The target is GreA, a bacterial transcription elongation factor.

Target sequence: MSEQPIYLTREGYQKLLEELEYLRTVRRQEVAKRLNLAMDEGNYDENAEYEAAKIEQAFVEGRIMTLESMLRRAVIIEETTGPKTFVTLGSWVTIQEEGSSTPERYQVVGSAEADPVRGRISNESPLGQALLGRQVGDVITVNAPDGVLRFRILRIE

Its site combines helix residues such as Ala112 and Leu127, strand residues including Glu97, Tyr106, Ile121, Val142, Leu149 and Phe151, and loops around Pro116 and Asp146.

The starting minibinder has 87 residues: PTRPQRLYRRLRRKFRLFGLPFPDIDVKKIKTLQELVDVLAAQIERDNAEHGLMNDLELKVALDILQVGLEEAEAEGDDADDEDDDQ

A model of the two together, with the target as the first chain:
């Protein structure tokens, strides 16, 4: 399998789609207009402005291609309400390390939406992989260089 | 354990859970939380520059984790009291 799915929330998908449409309908045309104006006016700085506009054009077209690939690969994960039976993409999971009195709360998301600082962990991360498919009460393990970390799943939302 | 040693262990644990490379440094010589984060950030950037272990997004995330960890530890104050540490 040469390309893997990109997992997105509905909100994340919409944001990428909005960016793509903005690039296609606004930015692409703005850069084309800059290029045309730089050529038509013939001022002394034309080469510098033209080269800057060409660089911007390459960036805009490259970003468009990237977004098209991401959206083509996208699999929307739906957020659900209420307690869940199993950890799925989009789930908020409360876990507690064995020996700790402090629970931790994480949301398992696709790599493109990962934001570990805000508790959104990638499904490809060691913790994310260990959580997917599990149930409340399960003990999961995460292998680390210093040993095995063990967590109990307390709640799935 | 000292406050920097506790923060180091917390950060190491988070990096491992998130699948990010984490430098092995001598934390016993580090006196302050700010010093720890500065040393870790510098070492992470050096390791990445030399070996390309992380892309730009991963590097930004790693450095953000350090900064948030520092802010959380500073908010806890100097007291190493009865909060259970993750081992």
């Amino acid at each position: 399998m040469s390309e893997q799915p990109i997992y997105l929330t509905r909100e994340g998908y919409q944001k990428l789609l909005e960016e793509l449409e903005y690039l296609r309908t606004v930015r692409r045309q703005e850069v084309a207009k800059r290029l045309n104006l730089a050529m038509d006016e013939g001022n002394y700085d034309e080469n510098a402005e033209y080269e800057a506009a060409k660089i911007e054009q390459a960036f805009v077209e490259g970003r468009i291609m990237t977004l098209e690939s991401m959206l083509r690969r996208a699999v929307i994960i739906e957020e659900t309400t209420g307690p869940k039976t199993f950890v799925t993409l989009g789930s908020w999971v409360t876990i507690q390390e064995e020996g700790s009195s402090t629970p931790e709360r994480y949301q398992v998301v696709g790599s493109a939406e990962a934001d570990p600082v805000r508790g959104r962990i990638s499904n490809e991360s060691p913790l994310g992989q260990a959580l997917l498919g599990r149930q409340v009460g399960d003990v999961i393990t995460v292998n680390a260089p210093d040993g095995v970390l063990r967590f109990r799943i307390l709640r799935i939302e | 354990p000292t406050r920097p040693q506790r923060l180091y262990r917390r950060l190491r644990r988070k990096f491992r859970l998130f699948g990010l490379p984490f430098p092995d440094i001598d934390v016993k010589k580090i006196k302050t939380l700010q010093e720890l984060v500065d040393v870790l950030a510098a070492q992470i950037e050096r390791d990445n520059a030399e070996h390309g272990l992380m892309n730009d997004l991963e590097l930004k995330v790693a450095l953000d984790i350090l900064q948030v960890g520092l802010e959380e530890a500073e908010a806890e104050g100097d007291d190493a009291d009865d909060e259970d540490d993750d081992q």

All structures and binding outcomes here are computed rather than measured. Each mutant carries one swap in the binder and is compared with the incumbent, the best design so far.

Problem: Arg13, in helix 1, has no assignable contacts because the starting binder cannot be placed reliably. Does Arg13Phe render the binder less effective at binding GreA?

Solution: Yes, it is predicted to be less effective. The mutant's placement is also uncertain, so contacts cannot explain why.

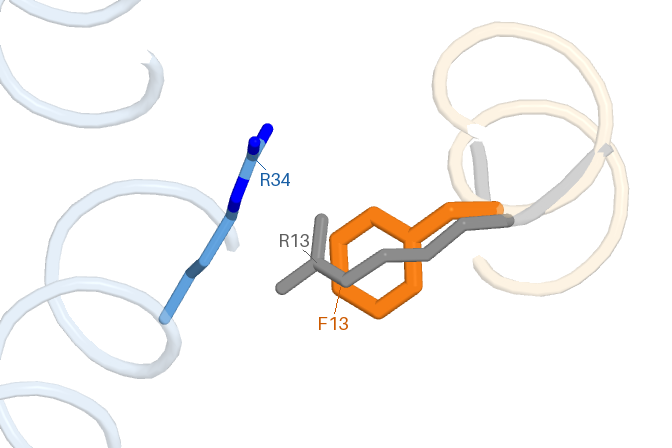
Arg13Phe near GreA's Arg34, with the old side chain gray, the new one orange and the target blue. In every panel, a dashed line is a polar contact in that particular model; some don't hold up in repeat predictions, and the text doesn't count them.

Problem: Arg16, also in helix 1, likewise has no known partner. So if I introduce Arg16Ala, does binding go down?

Solution: No, predicted binding goes up sharply, and this mutant becomes the incumbent. The binder now settles into a defined position, with Ala16 against GreA's Ala144. A methyl group probably lets the helix approach where a long arginine could not.

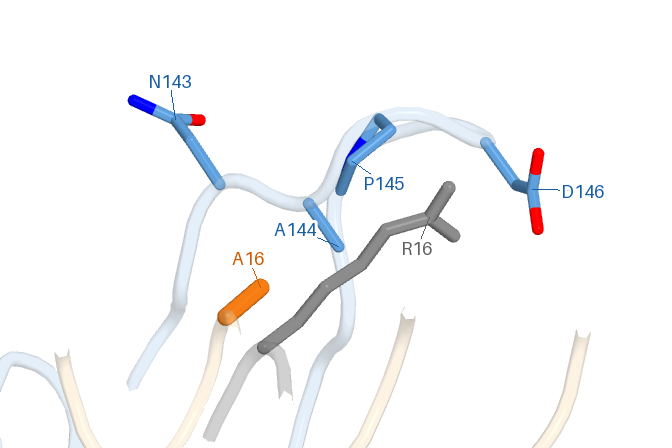
Arg16Ala beside target Asn143, Ala144, Pro145 and Asp146.

Problem: Ala16 rests on GreA's Ala144. Does Ala16Asn compromise recognition of the target?

Solution: Yes, modelled recognition is compromised. Asn16 meets target Pro145 instead, while the binder's Arg12 and Arg13 lose their packing against Pro145 and Leu149, respectively. The larger, polar side chain may nudge the helix out of place.

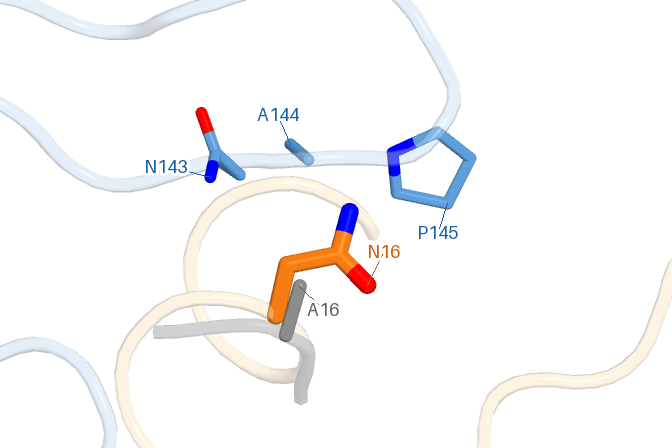
Ala16Asn beside target Asn143, Ala144 and Pro145.

Problem: Leu17, in helix 1, nestles among GreA's Leu127, Val142, Leu149 and Phe151, and shares a backbone hydrogen bond with Leu127. Does Leu17Asn push affinity up or down?

Solution: Predicted affinity goes far down, and the binder no longer docks convincingly. A polar amide is presumably costly to bury in this hydrophobic pocket.

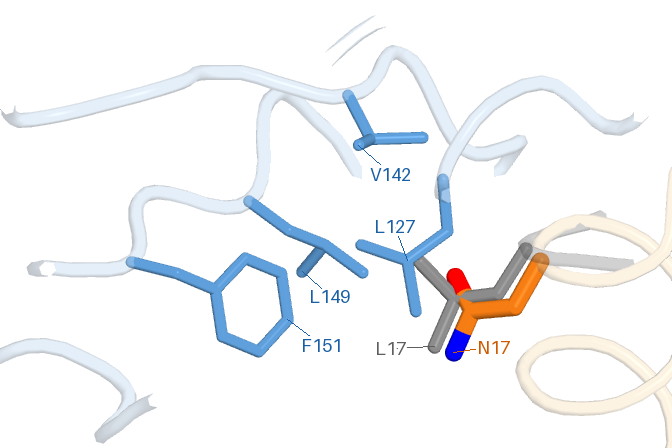
Leu17Asn overlaid on the earlier pose, among target Leu127, Val142, Leu149 and Phe151.

Problem: Leu17 fills that pocket with a branched, aliphatic side chain. Does Leu17Phe make the binder less effective?

Solution: Yes, far less effective in the model. Phe17 keeps leucine's contacts, reaches target Tyr106 and hydrogen-bonds through its backbone to Ser125. However, the binder shifts: its Asp64 meets target Pro116, and its Phe18 loses Tyr106. The ring seems to fit only by displacing its neighbour, so extra contacts need not help.

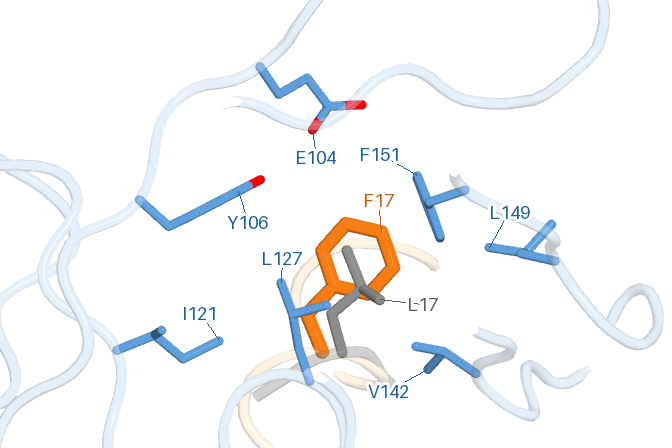
Leu17Phe among target Tyr106, Leu127, Val142, Leu149 and Phe151.

Problem: Ala16 touches only Ala144 on GreA. So if I introduce Ala16Met, does binding go down?

Solution: Yes, predicted binding drops steeply. Met16 spreads over target Val142, Asn143 and Ala144, but the binder's Arg12 again leaves Pro145. Since arginine, asparagine and methionine all trail alanine, size probably matters more here than polarity.

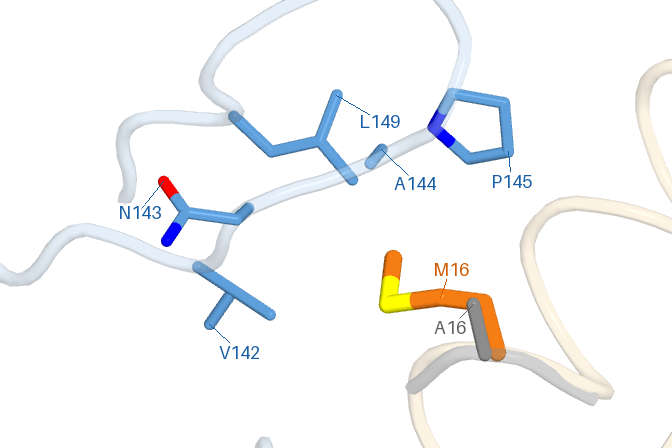
Ala16Met beside target Val142, Asn143, Ala144 and Pro145.

Problem: Arg12, in helix 1, lies against GreA's Pro145 and forms a salt bridge with Asp146. Does Arg12Tyr compromise recognition?

Solution: Yes, computed recognition suffers badly. Tyr12 still contacts the proline, but a neutral ring cannot replace the salt bridge, whose loss is the likely cause.

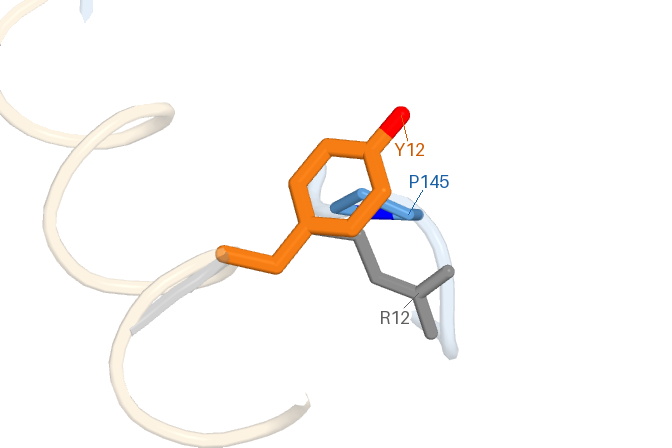
Arg12Tyr beside target Pro145.

Problem: Leu17 sits in the pocket around GreA's Leu127. In your opinion, does Leu17Trp push affinity up or down?

Solution: Down, by a large predicted margin. No dependable binding arrangement emerges, probably because the indole is too bulky for a space that suits leucine.

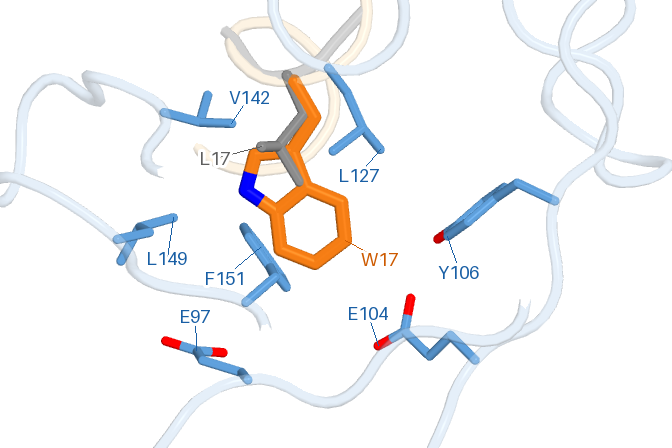
Leu17Trp among target Tyr106, Leu127, Val142, Leu149 and Phe151.

Problem: Asp64, in helix 3, only grazes GreA's Val117. Does Asp64Arg render the binder less effective?

Solution: Yes, it is expected to be much less effective. Arg64 makes fuller contact with that valine, so the contacts do not explain the loss. Repulsion from the target's nearby Arg118 is one possibility.

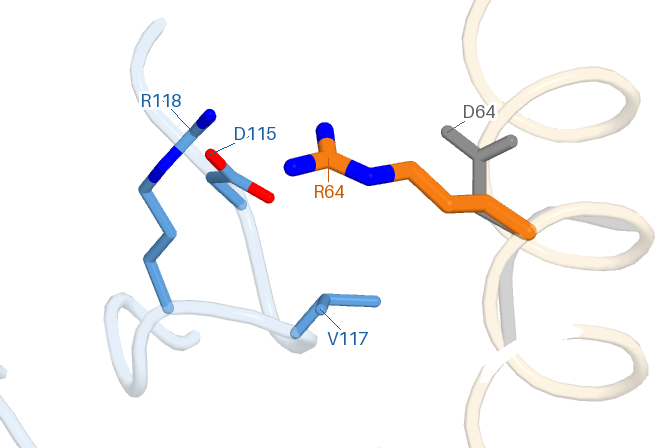
Asp64Arg near target Asp115, Val117 and Arg118.

Problem: Phe18, in helix 1, presses against GreA's Tyr106, Pro116 and Ile121. If I introduce Phe18Lys, does binding go down?

Solution: Yes, modelled binding falls a long way, and the binder's position becomes uncertain. This largely nonpolar patch probably accommodates a charged amine poorly.

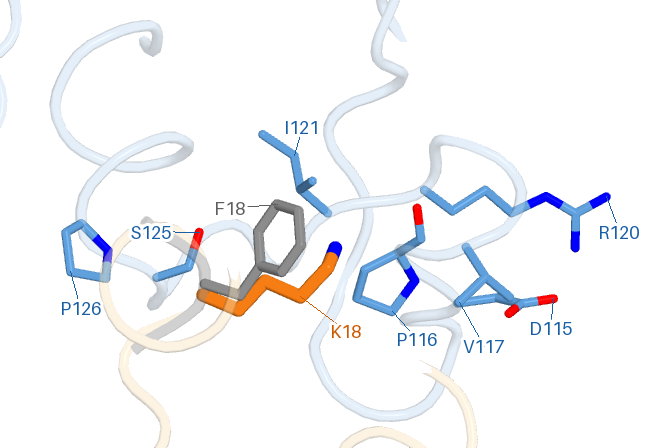
Phe18Lys overlaid on the earlier pose, near target Pro116, Arg120 and Ile121.

Problem: Phe18 covers that same patch with an aromatic ring. Does Phe18Gln compromise recognition?

Solution: Yes, predicted recognition is weaker. Gln18 merely brushes target Pro116, Ile121, Ser122, Ser125 and Pro126, although the binder's Arg13 gains contact with Phe151. A neutral amide appears less disruptive than lysine, yet lacks the ring's broad packing surface.

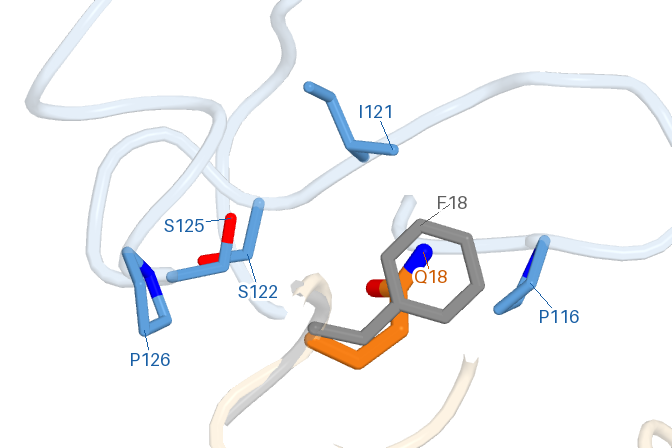
Phe18Gln near target Pro116, Ile121, Ser122, Ser125 and Pro126.

Problem: Leu20, in the loop after helix 1, makes no consistent contact with GreA. Which way does Leu20Tyr push affinity?

Solution: Up, according to the prediction, so Tyr20 joins Ala16 in the incumbent. It lightly touches target Ala114 and Pro116. The longer side chain may extend the interface's edge, though such faint contacts explain little.

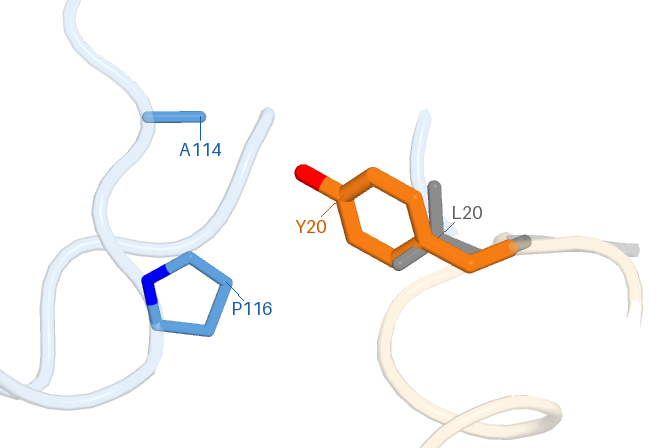
Leu20Tyr near target Ala114 and Pro116.

Problem: Leu17 still contacts GreA's Leu127, Val142, Leu149 and Phe151. Does Leu17Tyr leave the binder less effective?

Solution: Yes, its computed binding is far poorer. Tyr17 keeps the backbone bond to target Leu127 and adds a hydrogen bond to Glu104, but loses Val142. As with the other aromatics, the shape seems ill-suited to the pocket.

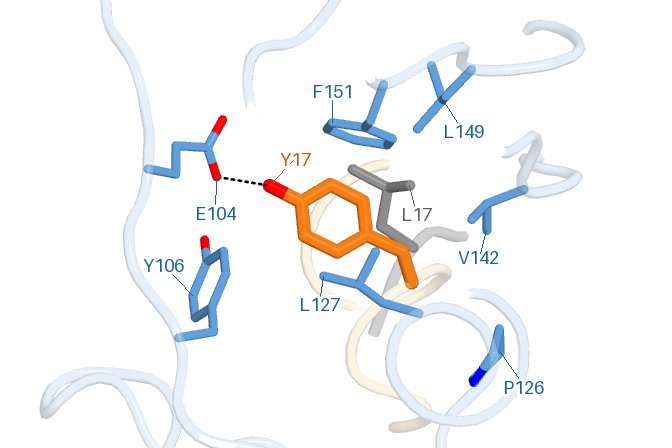
Leu17Tyr among target Glu104, Leu127, Val142, Leu149 and Phe151.

Problem: Val61, in helix 3, leans on GreA's Pro116. So if I introduce Val61Asn, does binding go down?

Solution: No, predicted binding goes up, and the incumbent takes on Asn61. It keeps the proline contact and hydrogen-bonds to the backbone of target Ala114, while the binder's Asp64 settles against Val117. The amide likely helps fasten helix 3 to this target loop.

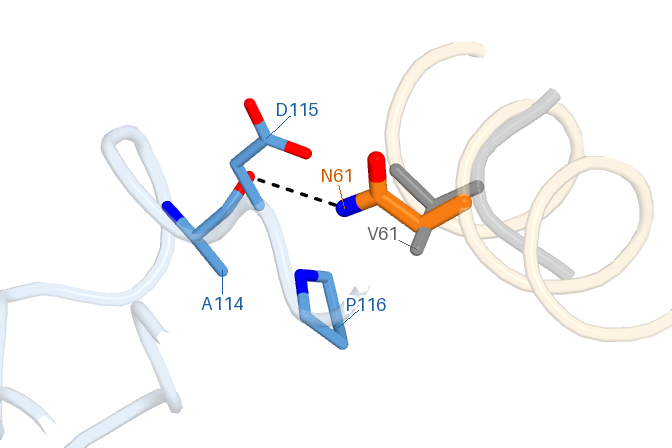
Val61Asn beside target Ala114, Asp115 and Pro116.

Problem: In the incumbent, Arg13 forms a salt bridge with GreA's Glu97 and lies along Leu149. Does Arg13Phe compromise recognition in this setting?

Solution: Yes, modelled recognition is compromised. Phe13 gives up both partners and meets target Asp146 instead. Trading a charge pair for a nonpolar ring beside a carboxylate plausibly accounts for the decline.

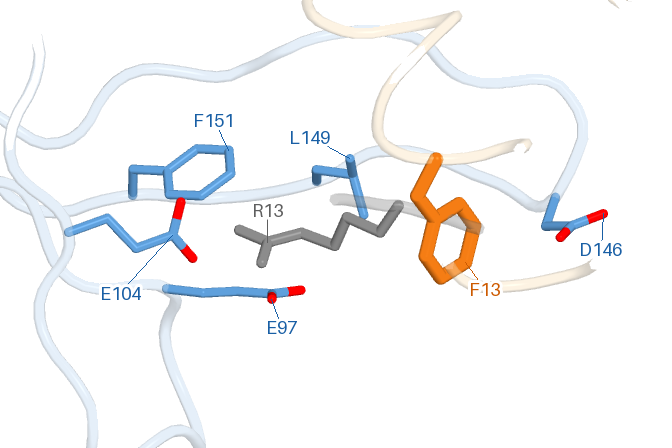
Arg13Phe near target Glu97, Asp146 and Leu149.

The best design overall carries Arg16Ala, Leu20Tyr and Val61Asn. It has a confidently modelled interface and is predicted to bind far better than the start.

Its sequence: PTRPQRLYRRLRRKFALFGYPFPDIDVKKIKTLQELVDVLAAQIERDNAEHGLMNDLELKNALDILQVGLEEAEAEGDDADDEDDDQ

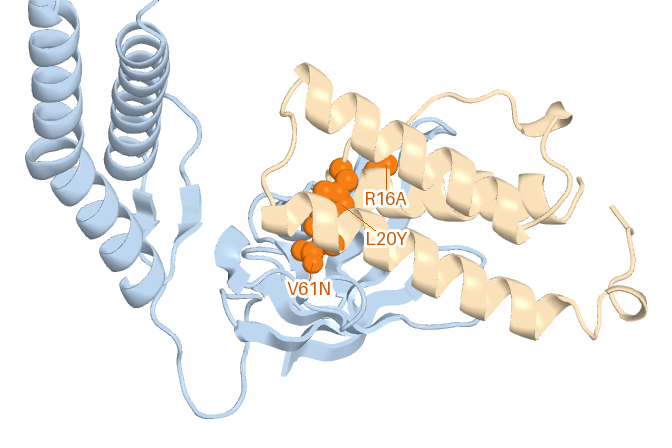
The final complex, with GreA pale blue, the binder pale orange and the side chains that differ from the start as orange spheres.

The predictions favor a binder whose helix 1 supplies a closely fitted hydrophobic core: leucine at 17 for the pocket around GreA's Leu127, phenylalanine at 18 for Tyr106, Pro116 and Ile121, and a small alanine at 16 against Ala144. Arginines at 12 and 13 flank this core, pairing with target Asp146 and Glu97.

Around GreA's Pro116, they favor tyrosine at binder position 20 and a hydrogen-bonding asparagine at 61. The binder's Leu57, Ile65 and Val68, none of them varied, add nonpolar contacts with target Ala112, Pro116 and Val117, respectively. The changes to avoid are larger side chains at 16, aromatic or polar ones at 17, polar or charged ones at 18, aromatics in place of the arginines at 12 and 13, and arginine at 64.